A tyrosine on one of the target's helices is the landmark of this binding site, which also takes in a cluster of phenylalanines and several charged side chains. The target is a helix-turn-helix domain protein from Bacilli, and the binder is a 113-residue nanobody. Every structure and outcome here reflects a computer model's reading of the interface, with nothing measured in a laboratory.

Target sequence: MRNERLISLRNKKGLTQIEAAKQIGISCSMLAMMETGHRTGSYTTLKKVADFYEVSIDDLFDENFFEHQSRRTRENESA

Starting nanobody: QVQLQESGGGLVQPGGSLRLSCAASGTDEPLVILGWYRQAPGKERELVASIAFGGRAKYAESVEGRFTISRDNVKNTLYLQMNSLKPEDTAMYYCRDFAHESWGQGTQVTVSS

Structure prediction before any mutation:
């Protein structure tokens, strides 16, 4: 499930993923995976993202995160 | 590699209480988002509760008001306080670290009349 909170925060700043990742100090690949919901990110990565957008780590996850994780209990993403 | 170990399960009567613990090891960083799952015999594993780093919790409808998830970021430990237990709460309970997609081995909770 896409992380709509991360995508919205970036769009409000008018940044591409490449531009945002550079300013955050993480790889563009990592930011893209976090925005698609493919990766959650480590504490260190999420702290950098949260600090850049001037929000808390908890603010990086919207209310749909819980529902999405409930569906993943069947390991739908194993490949 | 993050390793998770659940404890605190047991046998209780309906209306009873249990407190589950999940100790994390293998990392020096705080874990970010943690959750408790359960799996009853013949059923699929279901998410019971999750808690974010700052303490914001979410619960499955079936347990809201009865279960409380909490965490200790210093000990890297996750808790589940289970009150007003019902027979349908009988299951193997697992903790999970969502960022590393790690699972514990589980602790059995049995609620029988």
């Amino acid at each position: 499930m896409r992380n709509e909170r991360l995508i919205s925060l970036r769009n409000k700043k008018g940044l591409t993923q490449i531009e945002a990742a550079k300013q955050i100090g993480i790889s563009c690949s990592m930011l893209a995976m976090m925005e698609t919901g493919h990766r959650t990110g480590s504490y260190t990565t999420l702290k950098k993202v949260a600090d850049f957008y001037e929000v808390s780590i908890d603010d990086l996850f919207d209310e749909n995160f819980f529902e999405h994780q409930s569906r993943r209990t069947r390991e739908n993403e194993s490949a | 590699q993050v390793q998770l170990q659940e404890s605190g399960g047991g046998l209780v009567q309906p209306g009873g209480s249990l407190r589950l613990s999940c100790a994390a090891s293998g990392t020096d960083e705080p874990l970010v988002i943690l959750g408790w799952y359960r799996q009853a015999p013949g059923k699929e594993r279901e998410l019971v509760a999750s808690i974010a780093f700052g303490g914001r919790a979410k619960y499955a409808e079936s347990v809201e008001g009865r279960f409380t998830i909490s965490r200790d970021n210093v000990k890297n430990t996750l808790y589940l306080q289970m009150n007003s237990l019902k027979p349908e709460d009988t299951a193997m309970y697992y903790c999970r670290d969502f960022a590393h997609e790690s699972w514990g081995q589980g602790t059995q909770v049995t609620v029988s009349s």

Numbering runs sequentially along each chain, not by an antibody scheme. At the start, the binder's CDR1 loop meets target Tyr43, CDR2 meets target Asp58, and the framework and CDR3 lie along the helical stretch that begins at target Phe65. Each trial makes substitutions in the reference, the best binder so far.

What happens with V32M+G54P, in CDR1 and CDR2?

Prediction: The modelled interaction gets weaker, and the variant cannot be placed reliably. Binder Val32 had rested against target Tyr43 and Leu46, while Gly54 made a backbone hydrogen bond to target Asp58. Proline lacks a backbone NH and methionine needs more room than valine, so either could be responsible.

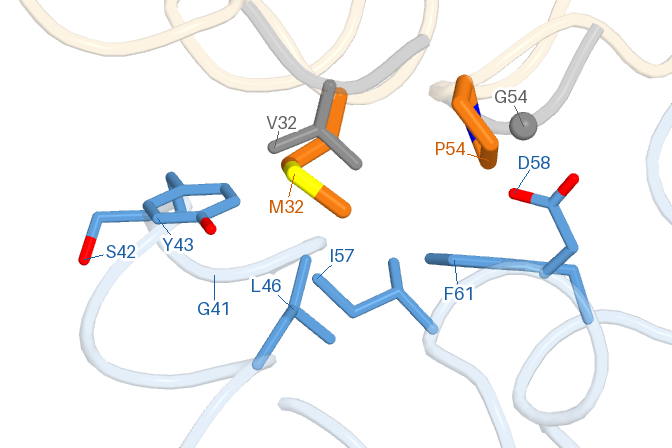
V32M+G54P laid onto the earlier pose near target Tyr43, Leu46 and Asp58, with old side chains gray, new ones orange and target residues blue. Only one of the repeated predictions is pictured each time, with dashes for its possible hydrogen bonds; the text follows the consensus of the predictions, so the two can differ.

How does G55M+R56K, in CDR2, compare?

Prediction: The variant is expected to bind about as well. Binder position 55 only grazes target Asp58 with either residue, and Lys56 gives up the arginine's faint contacts. Elsewhere, binder Glu101 gains a salt bridge to target Arg72, but binder Arg96 brings a like charge close to it. The reference stays.

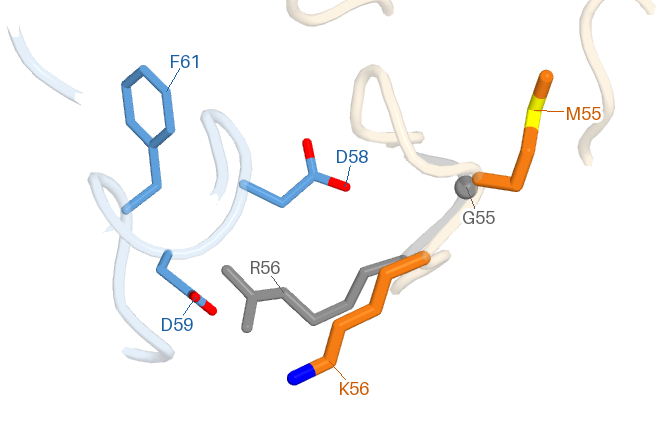
G55M+R56K beside target Asp58, Asp59 and Phe61.

What of E29D+Y59K, in CDR1 and CDR2?

Prediction: Predicted affinity hardly moves. Binder Glu29 had touched target Tyr43 and hydrogen-bonded to Thr44, which the shorter aspartate just brushes. Binder position 59 loses a marginal contact with target Phe66. New CDR2 backbone hydrogen bonds to target Asp58 may offset these losses.

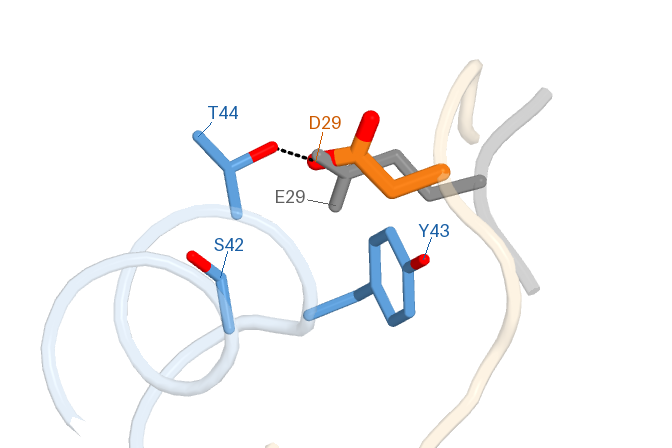
E29D beside target Ser42, Tyr43 and Thr44.

What follows from F53S+Y59W, both in CDR2?

Prediction: This is a poorer predicted binder, with no dependable placement. Binder Phe53 had leaned on target Tyr43 and made a backbone hydrogen bond to Asp58, whereas binder Tyr59 was peripheral. Losing the ring at 53 is a plausible cause, though the bulky tryptophan could contribute.

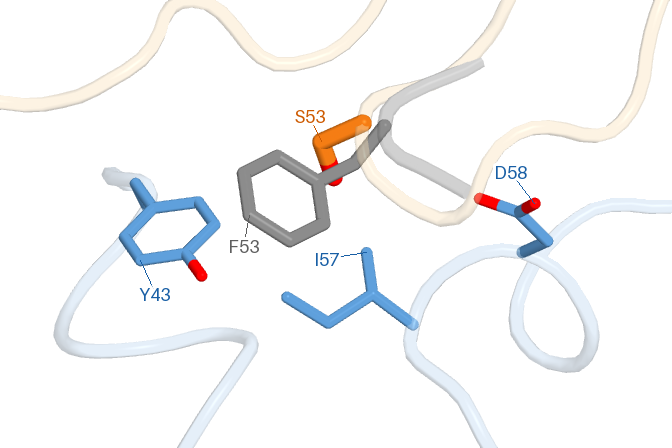
F53S beside target Tyr43, Ile57 and Asp58.

What does E101Q do in CDR3?

Prediction: The modelled interaction is about as strong as before. Neither glutamate nor glutamine holds a steady target contact here, so removing the charge probably has little to act on.

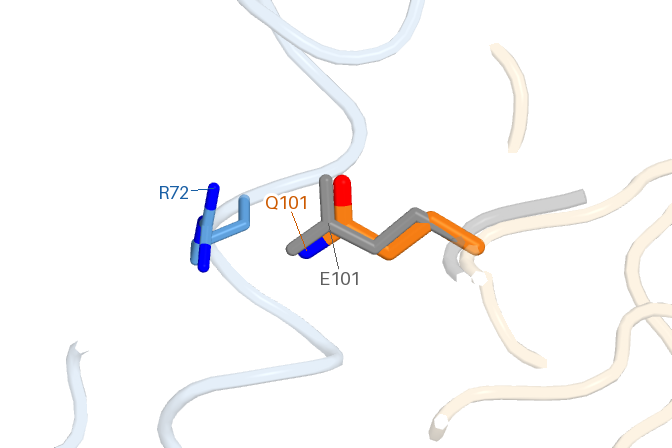
E101Q near target Arg72.

And K58N+E101Q, which also changes CDR2?

Prediction: Expected binding is essentially level. Binder Asn58 lies against target Phe66 as the lysine did, suggesting that this contact needs no positive charge, and binder Gln101 remains unengaged. The starting design is still the reference.

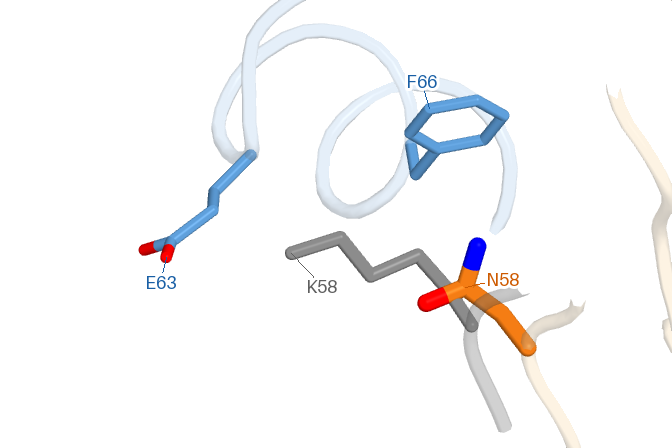
K58N beside target Glu63 and Phe66.

How does I33L+A52L, in CDR1 and CDR2, fare?

Prediction: Predicted affinity rises. Binder Leu33 keeps the isoleucine's contacts with target Phe61 and Phe65 and adds Thr40 and Gln69. Binder Leu52 extends past target Asp58, the alanine's partner, to the same two rings. Fuller nonpolar coverage of these phenylalanines probably helps, though neither substitution can be credited alone. The pair joins the reference.

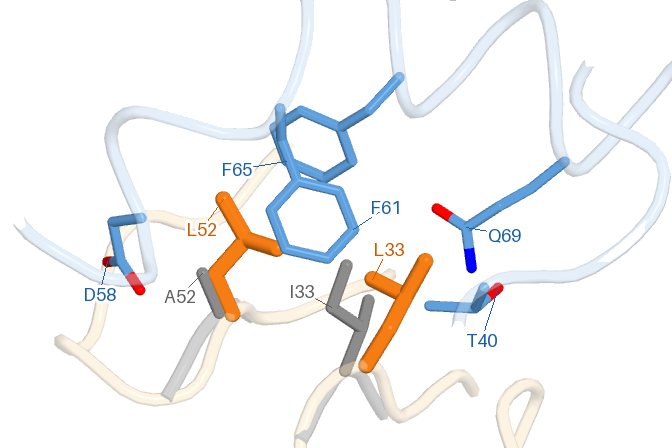
I33L+A52L among target Thr40, Asp58, Phe61, Phe65 and Gln69.

What comes of L34A, in CDR1?

Prediction: The variant is predicted to bind worse. Binder Leu34 only skimmed target Gln69, and alanine has no steady contact. However, neighboring binder Val32 loses target Phe61, and Leu33 loses target Gln69. The leucine may support the loop from within the nanobody.

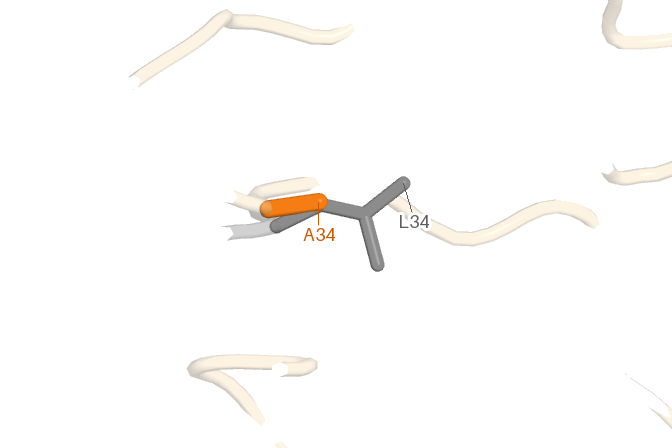
L34A, with no target residue close enough to be drawn.

Where does L52F+F98E, in CDR2 and CDR3, lead?

Prediction: The modelled interaction gets stronger. Binder Phe52 keeps target Asp58 and Phe61 and trades Phe65 for Phe66. At binder position 98, phenylalanine lay against target Gln69 and Arg72, while glutamate meets Phe65, Phe66 and Gln69. Binder Leu33 also reaches target Phe66. A better fit around that ring may explain the gain, but the two contributions cannot be separated. Both are carried forward.

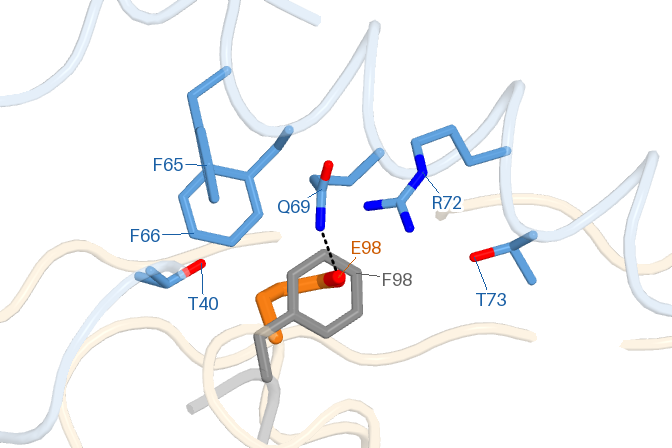
F98E near target Phe65, Phe66, Gln69 and Arg72.

What is the effect of L33Y+S50D, in CDR1 and CDR2?

Prediction: Predicted affinity falls sharply, and the binder shifts position. Of the three target phenylalanines that binder Leu33 touched, tyrosine keeps only Phe66. Binder Asp50 loses the serine's contact with that ring, and framework Glu44 loses its salt bridge to target Arg74. Extra bulk, a charge beside a nonpolar patch, or both may be at fault.

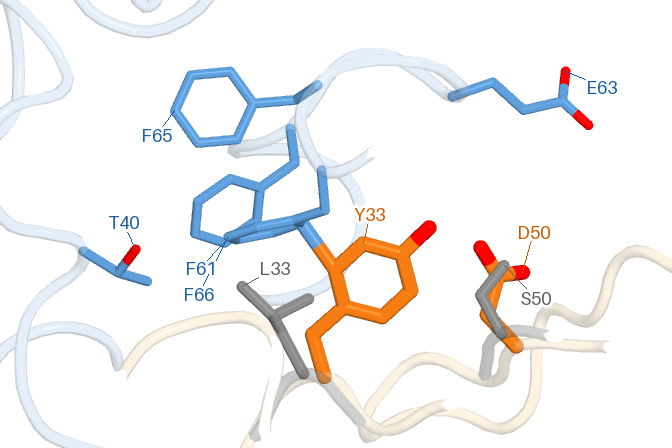
L33Y+S50D near target Phe61, Phe65 and Phe66.

What about P30V+F53R, in CDR1 and CDR2?

Prediction: This is a much poorer predicted binder, and its placement is uncertain. Binder Pro30 and Phe53 had both rested on target Tyr43, with Phe53 also touching Ile57. The pair alters two contacts with the same tyrosine, so this trial cannot divide the blame.

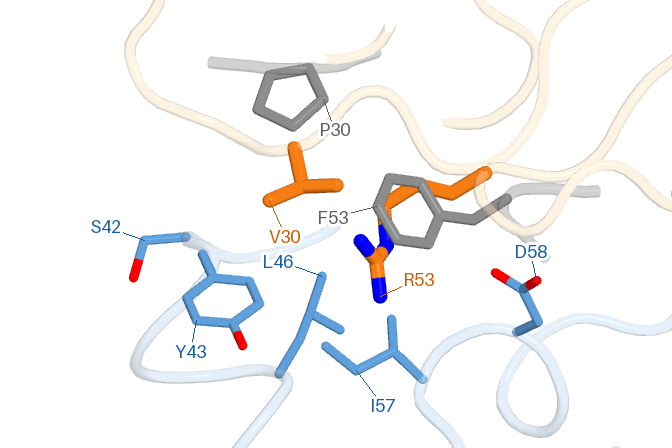
P30V+F53R around target Tyr43, Leu46, Ile57 and Asp58.

How does the binder respond to P30A+V32I, within CDR1?

Prediction: It is predicted to bind far worse, in a shifted position. Binder residues 29, 30 and 32 all leave target Tyr43. Binder Ala30 instead forms a backbone hydrogen bond with target Gly41, and Ile32 keeps target Leu46 while adding Phe61 and Phe66. These new contacts apparently cannot replace the hold on the tyrosine.

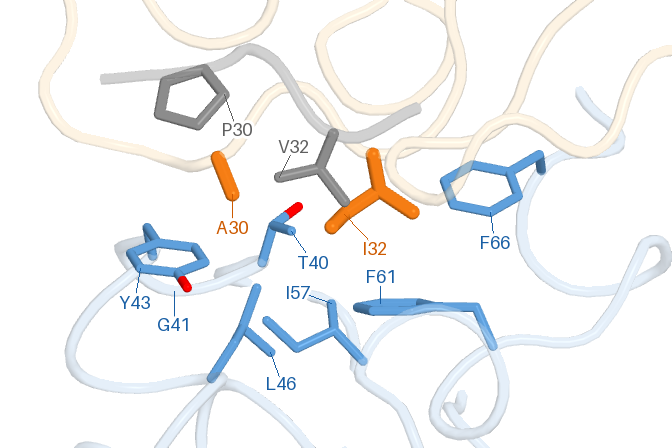
P30A+V32I near target Gly41, Tyr43, Leu46, Phe61 and Phe66.

What does F53R do by itself?

Prediction: The modelled interaction gets much weaker, and no reliable arrangement emerges. This substitution is therefore enough for a loss like that of P30V+F53R. A flexible, charged arginine is probably a poor stand-in for a nonpolar ring against target Tyr43 and Ile57.

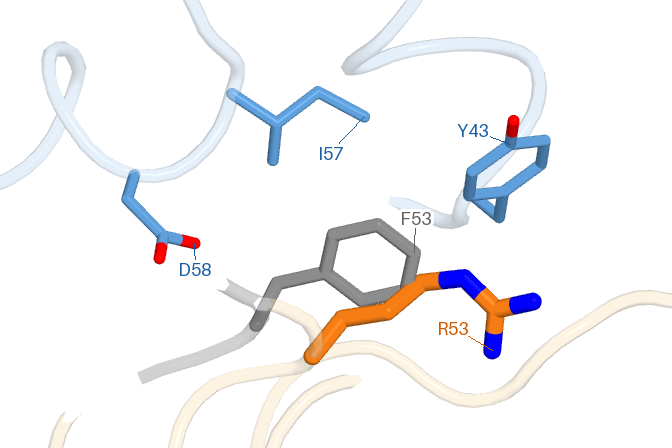
F53R beside target Tyr43, Ile57 and Asp58.

What happens with G54S, in CDR2?

Prediction: The variant is expected to be a stronger binder. Serine keeps the glycine's backbone hydrogen bond to target Asp58 and adds one through its hydroxyl. Binder Arg56 also gains a salt bridge to target Glu63. A small donor that, unlike proline, retains its backbone NH seems well suited to the aspartate. Ser54 enters the reference.

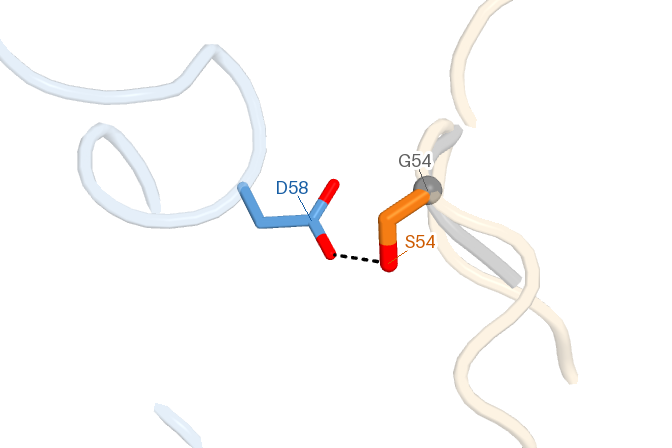
G54S beside target Asp58.

How does R56Y, in the same loop, compare?

Prediction: Predicted affinity is little changed, and the reference stays. The salt bridge from binder Arg56 to target Glu63 gives way to glancing tyrosine contacts with target Asp58 and Glu63. The bridge seems dispensable, perhaps because binder Phe52 and Lys58 pick up contacts nearby.

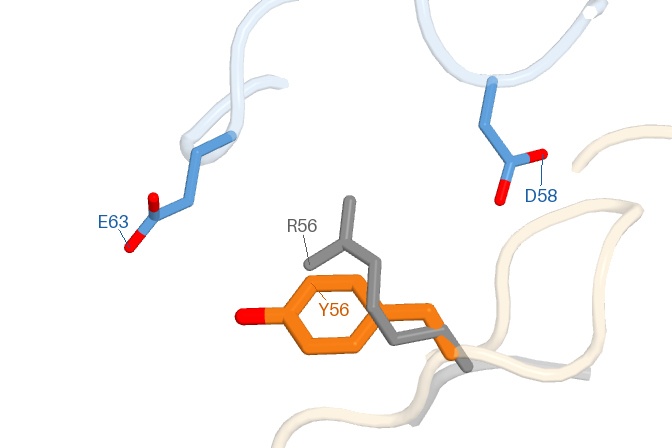
R56Y near target Asp58 and Glu63.

What results from L33I+F52M, in CDR1 and CDR2?

Prediction: This is expected to be a far weaker binder. Binder Ile33 touches the same three target phenylalanines as leucine, and Met52 keeps target Asp58 and Phe66 while adding Phe61, so local contacts do not explain the drop. Farther away, the framework loses contacts with target Ser70, Arg74 and Glu77, perhaps reflecting a subtly different seating.

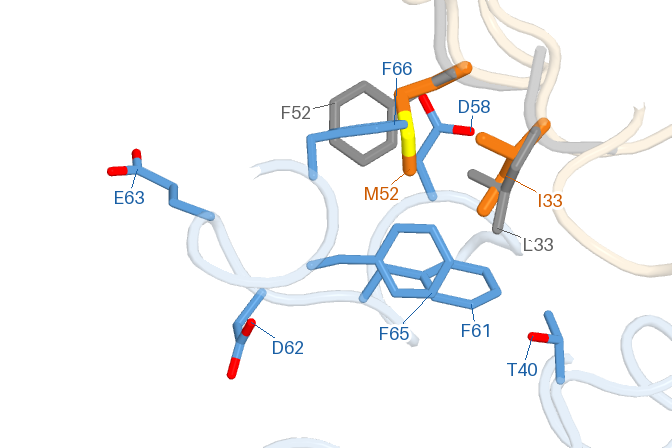
L33I+F52M among target Asp58, Phe61, Phe65 and Phe66.

What does P30Y+F53Y, in those same loops, bring?

Prediction: Predicted affinity drops steeply. Both new binder tyrosines touch target Tyr43, and Tyr53 preserves the phenylalanine's contact with target Ile57 and backbone bond to Asp58. The contacts offer no clear explanation, although losing proline's rigidity or burying a hydroxyl could be costly.

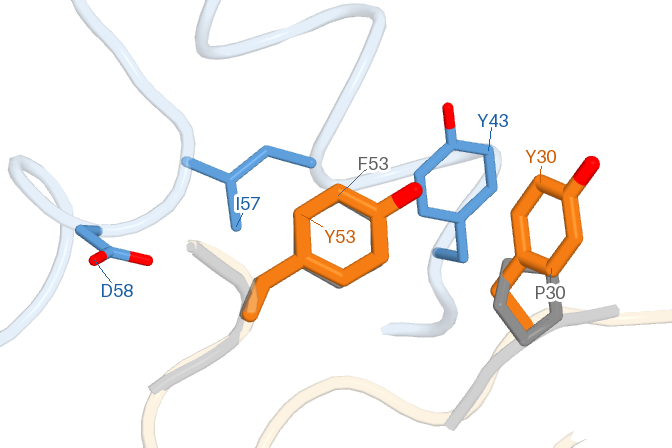
P30Y+F53Y beside target Tyr43, Ile57 and Asp58.

The best design overall carries I33L+A52F+G54S+F98E. It is predicted to bind far better than the start, with moderate confidence in the modelled interface.

Final nanobody: QVQLQESGGGLVQPGGSLRLSCAASGTDEPLVLLGWYRQAPGKERELVASIFFSGRAKYAESVEGRFTISRDNVKNTLYLQMNSLKPEDTAMYYCRDEAHESWGQGTQVTVSS

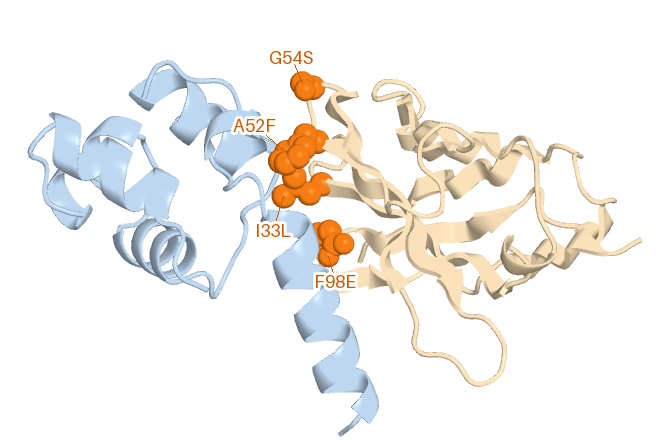
The whole final complex, with the target pale blue, the binder pale orange and side chains that differ from the start as orange spheres.

The predictions favor a binder that covers two largely nonpolar patches. Target Tyr43, with Leu46 and Ile57, is best met by binder Pro30, Val32 and Phe53. Target Phe61, Phe65 and Phe66 are best covered by binder Leu33 and Phe52, with Ser50 and Glu98 alongside and Leu34 as a likely support. Between the patches, target Asp58 favors a small hydrogen-bond donor at binder position 54. The framework completes the interface, with binder Glu44 and Arg45 opposite target Arg74 and Glu77, though these were never varied.

Binder positions 29, 55, 56, 58 and 101 appear tolerant of the changes tried. The predictions argue most directly against arginine at 53 and alanine at 34. Paired substitutions also counsel caution about replacing Pro30, putting proline at 54, adding bulk or charge at 33 and 50, and assuming that similar nonpolar side chains at 33 and 52 are interchangeable.